Designing a minibinder against a Streptomyces SnoaL-like enzyme

The surface covered by this binder combines a helical stretch bearing aromatic and acidic side chains, an asparagine- and proline-rich loop, and a charged strand with its neighboring loops. It belongs to a predicted SnoaL-like aldol condensation-catalyzing enzyme from Streptomyces. The binder was a 68-residue minibinder with two helices joined by a loop. All structures and binding effects here were computed, not measured, so however reasonable they look, they remain predictions.

Target sequence: MSSHQVHFVSEYLETVWNQGQTDLADKYLAADLIQHNPNLPDGREPLVEFIKGFRKQLPDARFEIKRAASSGELVFVHTHFRATATDRGSVVVEIFRLEGGLIVEHWDVRDEIPETTVSGHDVV

Starting binder: MLRKALRYFLTMLRNQTRRVRHNRRMARAGGPDARRRFPSALLSFRIYLVGSLAYFLKQVRRWRAANQ

The two are predicted to dock like this:
Amino acid sequence: MSSHQVHFVSEYLETVWNQGQTDLADKYLAADLIQHNPNLPDGREPLVEFIKGFRKQLPDARFEIKRAASSGELVFVHTHFRATATDRGSVVVEIFRLEGGLIVEHWDVRDEIPETTVSGHDVV
Amino acid sequence: MLRKALRYFLTMLRNQTRRVRHNRRMARAGGPDARRRFPSALLSFRIYLVGSLAYFLKQVRRWRAANQ
Repeated sequence: MSSHQVHFVSEYLETVWNQGQTDLADKYLAADLIQHNPNLPDGREPLVEFIKGFRKQLPDARFEIKRAASSGELVFVHTHFRATATDRGSVVVEIFRLEGGLIVEHWDVRDEIPETTVSGHDVV
Repeated sequence: MLRKALRYFLTMLRNQTRRVRHNRRMARAGGPDARRRFPSALLSFRIYLVGSLAYFLKQVRRWRAANQ
């Protein structure tokens, strides 16, 4: 366990996703990445193609890291995703497994952020 | 290679079509959250569709090159 794992994953999200620097994907992702998102196949290459299309369609989109922790090989990241600056957005939990200094496996879950909550506190 | 890529695309299409249909049904029923979920489902579908199609077409081009 270490804070460097959280920093590595945070750097990945910022560099590749938020900034769209997909040419740097090899620094972070294993070529044979195991994918658990139901809409993506295994592998770095299809994920990079997805990210390229995502950035073209949503040039202002951002993932804001709210909370993160690591446990063994796993890194858990709680994010607020907005498609545009004024979007209420989604809550997304990203889970990564790291091996040999690379992301080798990925899971996620996403839900819409409602207008109101019973407690009055933000979902994120 | 090409069969696998097609299978991935069709699986994504099935999953997203079901999700969009579900959210459209819920939005028509008028639940408080449902009106937000349907446009979000459509956006997600567009994003996955474009990305998956791009990847599939890349595999078609590779297959054609390998079979010349």

Each variant was made from, and compared with, the best design up to that point, called the working design. Swaps always refer to binder positions.

1. R37Y and A54K, both in the second helix, were together predicted to weaken binding. The binder's Arg37 had formed a salt bridge with target Asp111, which tyrosine reduced to a hydrogen bond while still lying against Glu112. Ala54 had only grazed target Glu49, and the lysine put a positive charge near target Lys56. Either the lost ion pair or the new repulsion could have been responsible, and neither swap was kept.

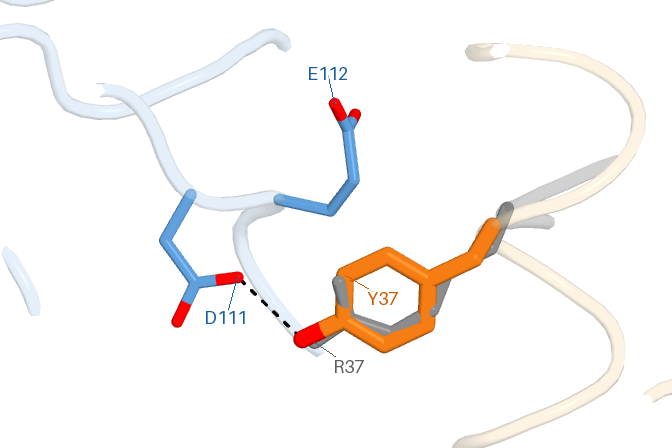
R37Y beside target Asp111 and Glu112, with the old side chain in gray, the new one in orange and target residues in blue. Dashes in these pictures mark polar contacts in a single prediction; a bond that most other predictions lack is treated as absent in the text.

2. Q16N, in the first helix, left predicted binding about the same. Gln16 had both hydrogen-bonded to target Asn39 and rested against it, while the shorter asparagine kept just the hydrogen bond. A few contacts shifted elsewhere, but retaining an amide seemed to be enough. The working design kept glutamine.

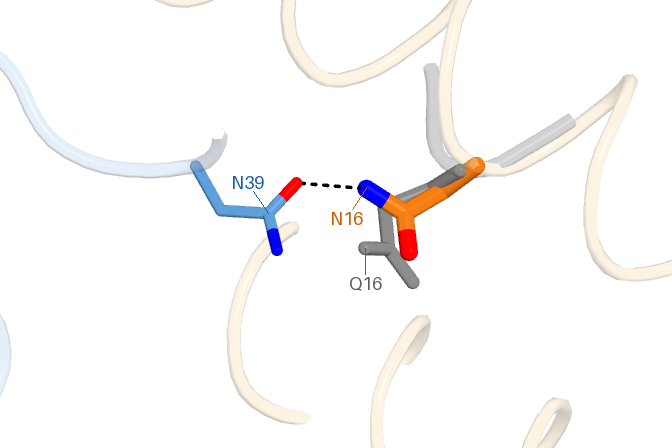
Q16N next to target Asn39.

3. I47E, in the second helix, was expected to hurt. Isoleucine had nestled among target Phe50, Phe54 and Leu58. Glutamate reached target Ala83 and formed a salt bridge with Arg110, but it left Phe50 and Leu58 and came near the negative Asp87. The new ion pair probably could not repay the cost of putting a charge in a hydrophobic patch, and the swap was dropped.

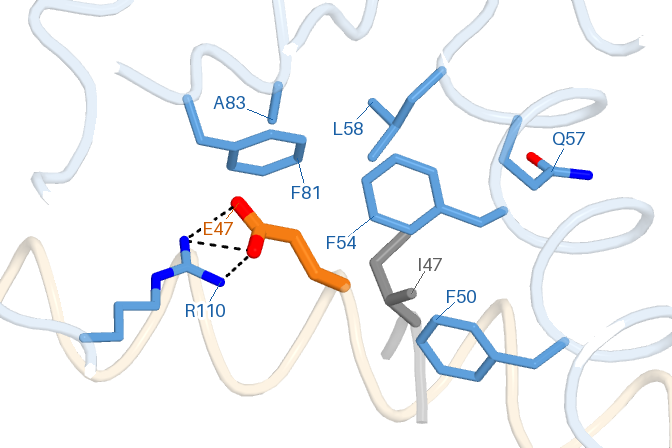
I47E among target Phe50, Phe54, Leu58, Ala83 and Arg110.

4. With D33E, in the connecting loop, predicted binding was essentially unchanged. Asp33 had only brushed target Pro114. The longer glutamate lay against that proline, paired with target Arg88 and hydrogen-bonded to the backbone of Glu115. It also approached the negative side chain of Glu115, which may have canceled the gains. Aspartate stayed.

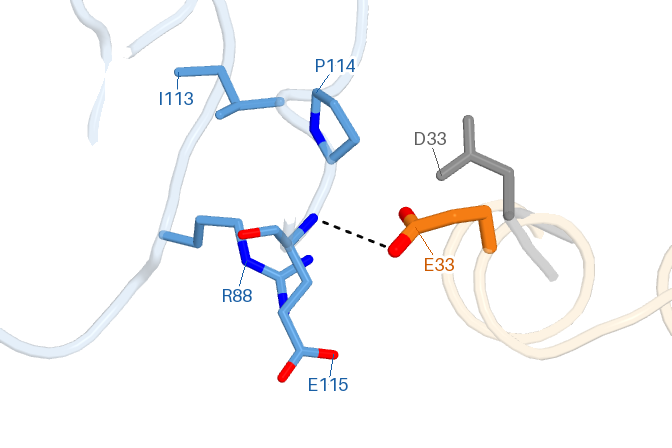
D33E near target Arg88, Pro114 and Glu115.

5. Q16S was predicted to destabilize the complex severely. Serine made no lasting contact where glutamine had held target Asn39, and the binder's neighboring Asn15 lost its hydrogen bond to the backbone of target Pro38. Since asparagine had been tolerated, position 16 apparently needed a polar group long enough to reach Asn39. The swap was discarded.

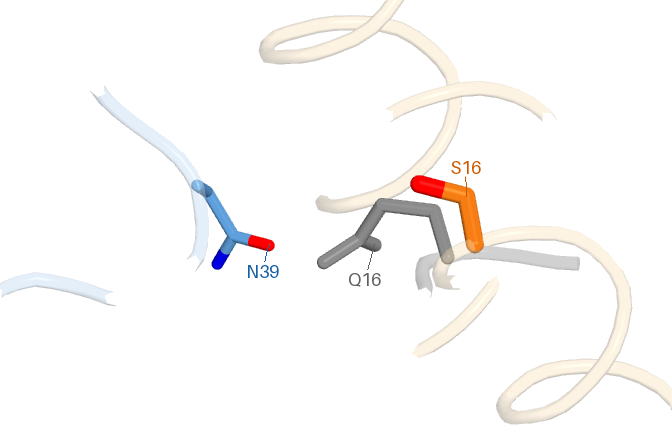
Q16S next to target Asn39.

6. The second-helix pair G51E and Q59L was predicted to bind worse. Gly51 had sat just within reach of target Glu49 and Phe50, whereas glutamate pressed against Phe50 and Gly53 and hydrogen-bonded to Gln57. Leu59 gave up glutamine's faint contact with target Glu45, and the binder's Lys58 lost its salt bridge to that residue. Crowding at position 51 was a plausible cause, but the swaps were not separated and both were dropped.

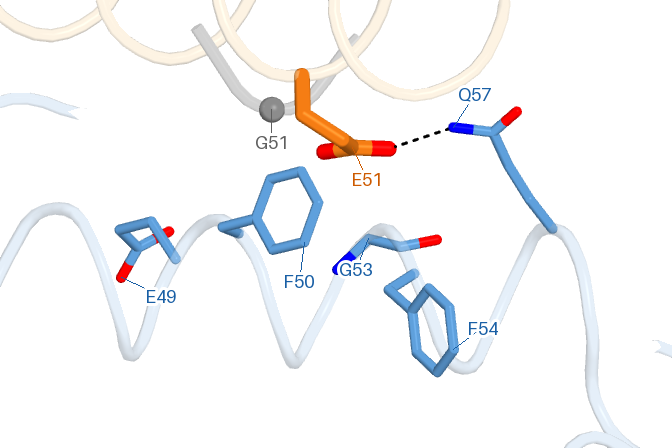
G51E beside target Glu49, Phe50, Gly53 and Gln57.

7. Combining L43V and R62E, also in the second helix, was expected to hurt. Valine lost leucine's marginal contact with target Leu58 and Ala83. At position 62, a salt bridge with target Glu45 became a meeting of negative charges, and the binder's Lys58 also let go of target Glu49. The charge reversal looked the likelier cause, and the pair was not adopted.

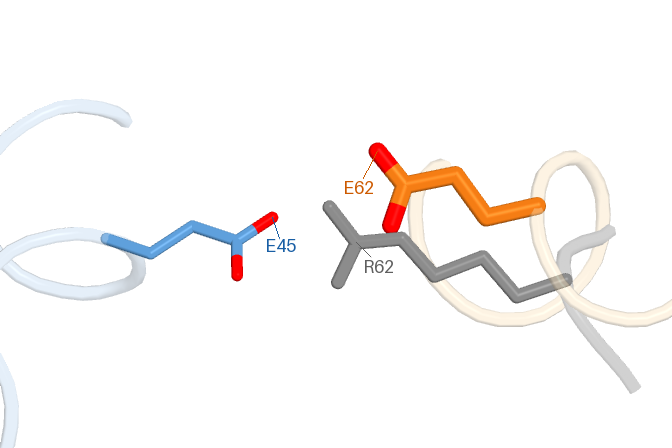
R62E next to target Glu45.

8. L43V alone made no real difference to predicted binding. The light contact with target Leu58 and Ala83 disappeared again, evidently at little cost. That pointed to R62E as the source of the previous loss. Leucine remained in the working design.

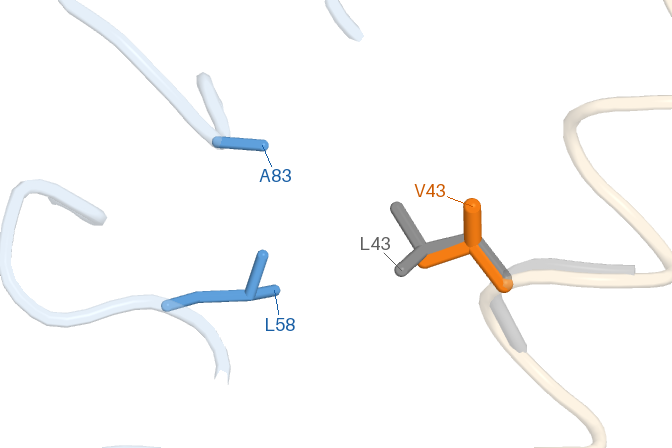
L43V near target Leu58 and Ala83.

9. S52N, in the second helix, was predicted to strengthen binding. Serine had scarcely reached target Asn39, but asparagine hydrogen-bonded to its backbone, and the binder's Tyr48 settled against target Asn37. The longer amide probably helped by securing this loop from the second helix as well as the first. This variant became the working design.

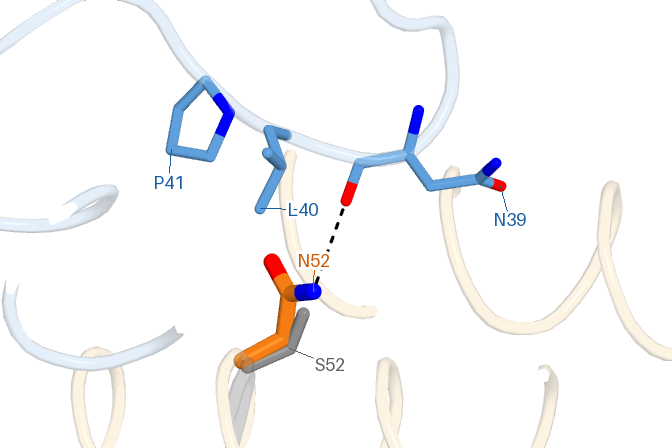
S52N beside target Asn39, Leu40 and Pro41.

10. Together, the second-helix swaps R36Y and I47L were predicted to stabilize the complex. In the working design, Arg36 had formed salt bridges with target Asp87 and Glu112 but had also lain against the positive Arg88. Tyrosine removed that charge conflict and spread over target Glu112, Ile113 and Pro114. Leu47 met the same target residues as isoleucine: Phe50, Phe54, Gln57 and Leu58. Relief of repulsion or a snugger hydrophobic fit could each have contributed, and both swaps were carried forward.

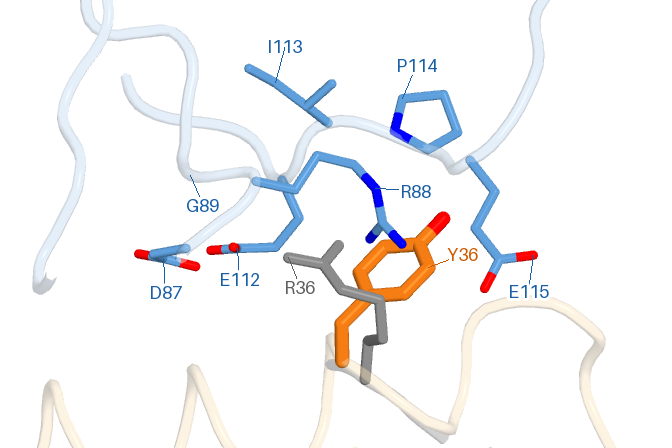
R36Y among target Asp87, Arg88, Glu112, Ile113 and Pro114.

11. K58Y, toward the end of the second helix, was predicted to bind much worse. Lysine had formed salt bridges with target Glu45 and Glu49, while tyrosine only skimmed Glu45. The binder's Arg19 and Arg37 gained ion pairs with target Glu112, yet these did not compensate. The acidic helix face appeared to need a positive partner, so lysine stayed.

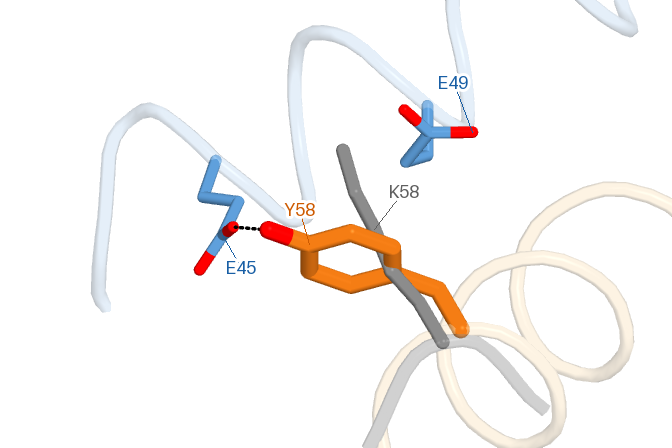
K58Y facing target Glu45 and Glu49.

12. L49F had no appreciable effect on predicted binding. Neither side chain at this second-helix position made a persistent contact with the target, so the larger ring had little to offer. A salt bridge appeared between the binder's Arg19 and target Glu112 without changing the outcome, and the swap was not kept.

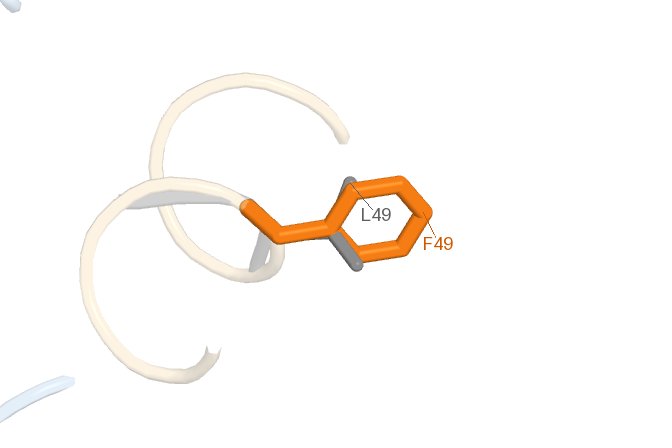
L49F, with no target residue near enough to be drawn.

13. Y8D with N23H, both in the first helix, was expected to help. Aspartate rested against target Pro41 as tyrosine had, and neither residue at position 23 engaged the target consistently. Elsewhere, the binder's Arg19 paired with target Glu112 and its Asp33 with target Arg88, while a few other contacts faded. The contacts at the swapped positions did not explain the gain. Both swaps entered the working design.

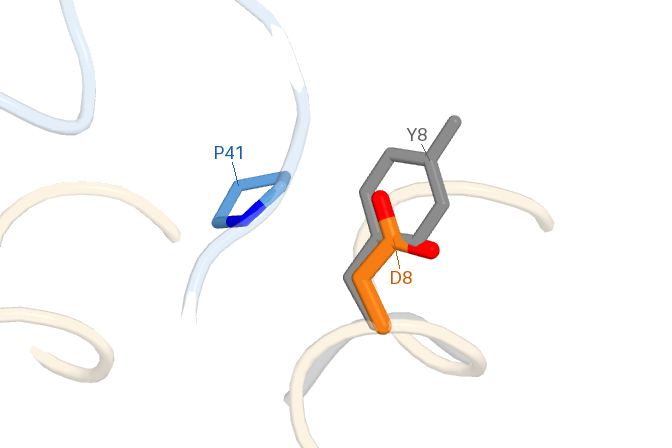
Y8D next to target Pro41.

14. Predicted binding held roughly steady with R37D and Y48F in the second helix. Asp37 still touched target Glu112 but lost arginine's salt bridges to Asp111 and Glu112. Phe48 gave up the hydrogen bond to target Asn37 while keeping the ring against Asn39, Leu40 and Phe50. A new hydrogen bond from the binder's His23 to target Glu112 may have offset some of this. The pair was not retained, but it suggested that neither Arg37 nor the Tyr48 hydroxyl was indispensable.

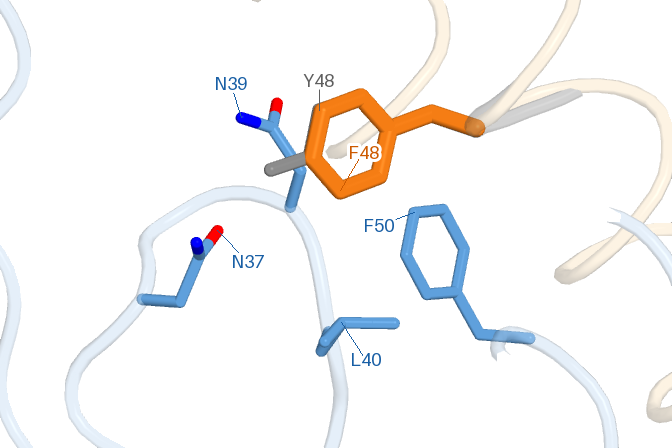
Y48F among target Asn37, Asn39, Leu40 and Phe50.

15. R37Q plus L47F was predicted to weaken binding sharply. Glutamine lost the salt bridges to target Asp111 and Glu112, though it hydrogen-bonded to the backbone of Ile113. Phe47 still met target Phe50, Phe54 and Leu58 but no longer Gln57, and several other binder residues lost hold of target Glu112. Because losing Arg37 had just been tolerated, the bulky ring at 47 was the stronger suspect, although it was not tested alone. Both swaps were dropped.

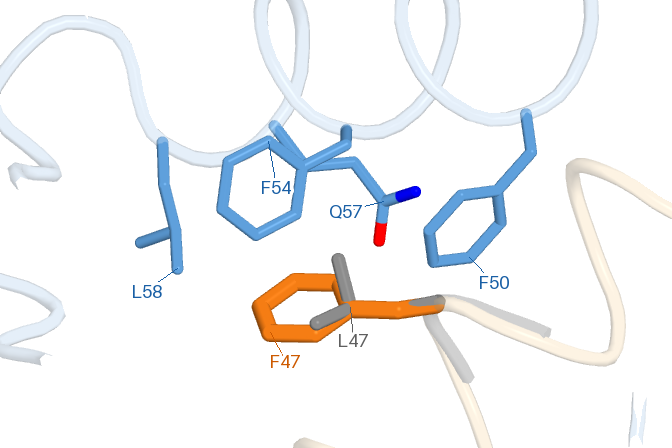
L47F among target Phe50, Phe54, Gln57 and Leu58.

16. D33S and L47M were expected to hurt considerably. Serine lost the salt bridge that Asp33 now made with target Arg88. The binder's Tyr36, which by this stage lay against Arg88 and hydrogen-bonded to target Asp87 and the Gly89 backbone, lost those contacts too. Methionine kept all of leucine's partners, so the visible damage was around the loop, but a poorer fit at 47 could not be excluded. The working design was unchanged.

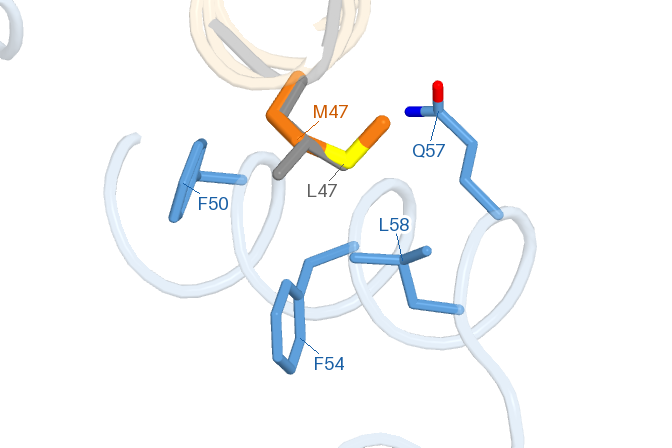
L47M among target Phe50, Phe54, Gln57 and Leu58.

17. On its own, D33F was predicted to destabilize the complex. Phenylalanine found no stable partner in place of the salt bridge to target Arg88, and the binder's Tyr36 again lost its hydrogen bonds to target Asp87 and Gly89. With glutamate tolerated earlier, this suggested that an acid at 33 helped seat this end of the binder. Aspartate was kept.

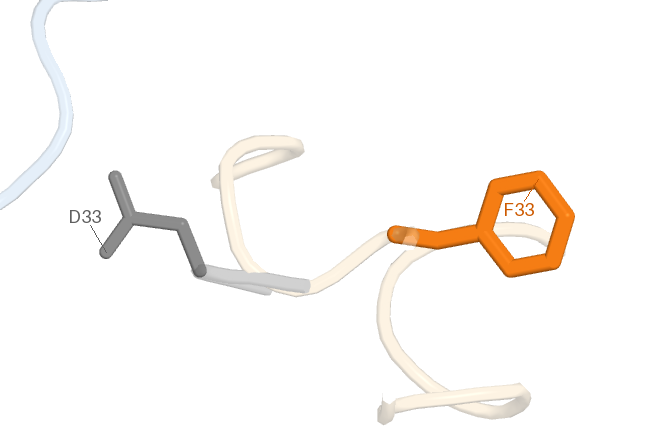
D33F, with the old binder overlaid on the new pose and no target residue near enough to be drawn.

18. Y36Q combined with K58Y was predicted to bind worse. Glutamine lost tyrosine's hydrogen bonds to target Asp87 and Gly89 and only grazed Arg88 and the Ile113 to Glu115 loop. Tyr58 again forfeited the salt bridges to target Glu45 and Glu49. K58Y had already been damaging alone, so the part played by Y36Q remained uncertain. Neither swap was kept.

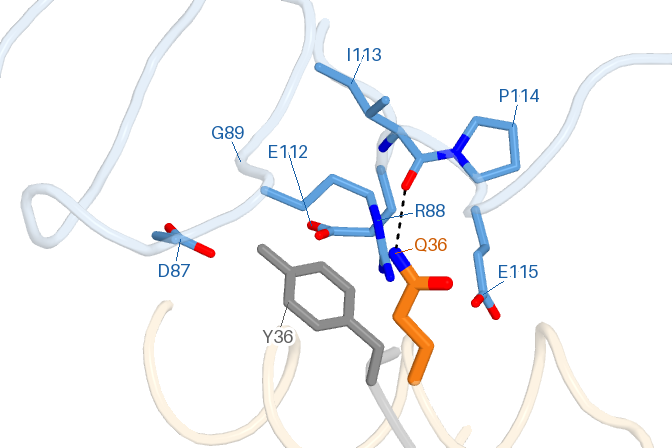
Y36Q near target Asp87, Arg88, Gly89 and Glu112 through Glu115.

The best design overall came from variant 13 and carried Y8D, N23H, R36Y, I47L and S52N. It was predicted to bind much better than the starting binder, and its interface was modelled with confidence.

Final binder: MLRKALRDFLTMLRNQTRRVRHHRRMARAGGPDARYRFPSALLSFRLYLVGNLAYFLKQVRRWRAANQ

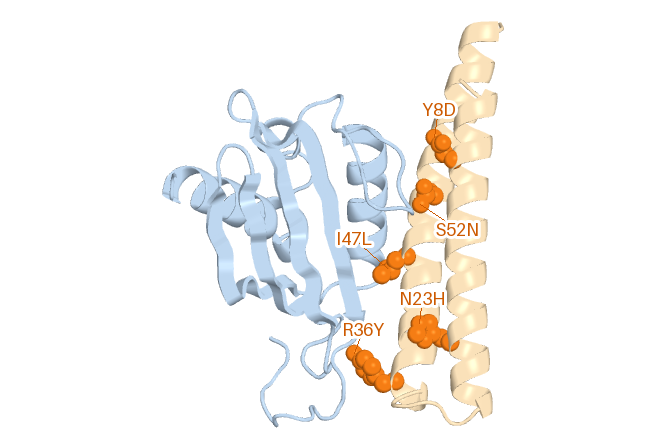
The whole final complex, with the target in pale blue, the binder in pale orange and side chains that differ from the start as orange spheres.

For this target, the predictions favored an aliphatic side chain, leucine or isoleucine, at binder position 47 against target Phe50, Phe54 and Leu58, with an aromatic ring at 48 beside Leu40 and Phe50. The target's Asn39 loop was best served by amides: glutamine or asparagine at binder position 16 and asparagine at 52. The acidic Glu45 and Glu49 called for positive partners, the binder's Lys58 and Arg62. Near target Arg88, the predictions favored an acid at binder position 33 and tyrosine at 36, though that tyrosine's benefit was seen only alongside I47L.

The clearest things to avoid were a charge in the hydrophobic patch, a side chain too short to reach target Asn39, and loss of the binder's charges at 33, 58 or 62. Phenylalanine or methionine at 47 and glutamate at 51 also deserved caution, although each appeared only with another swap. Binder positions 43 and 49 accepted the conservative swaps tried there with little predicted effect.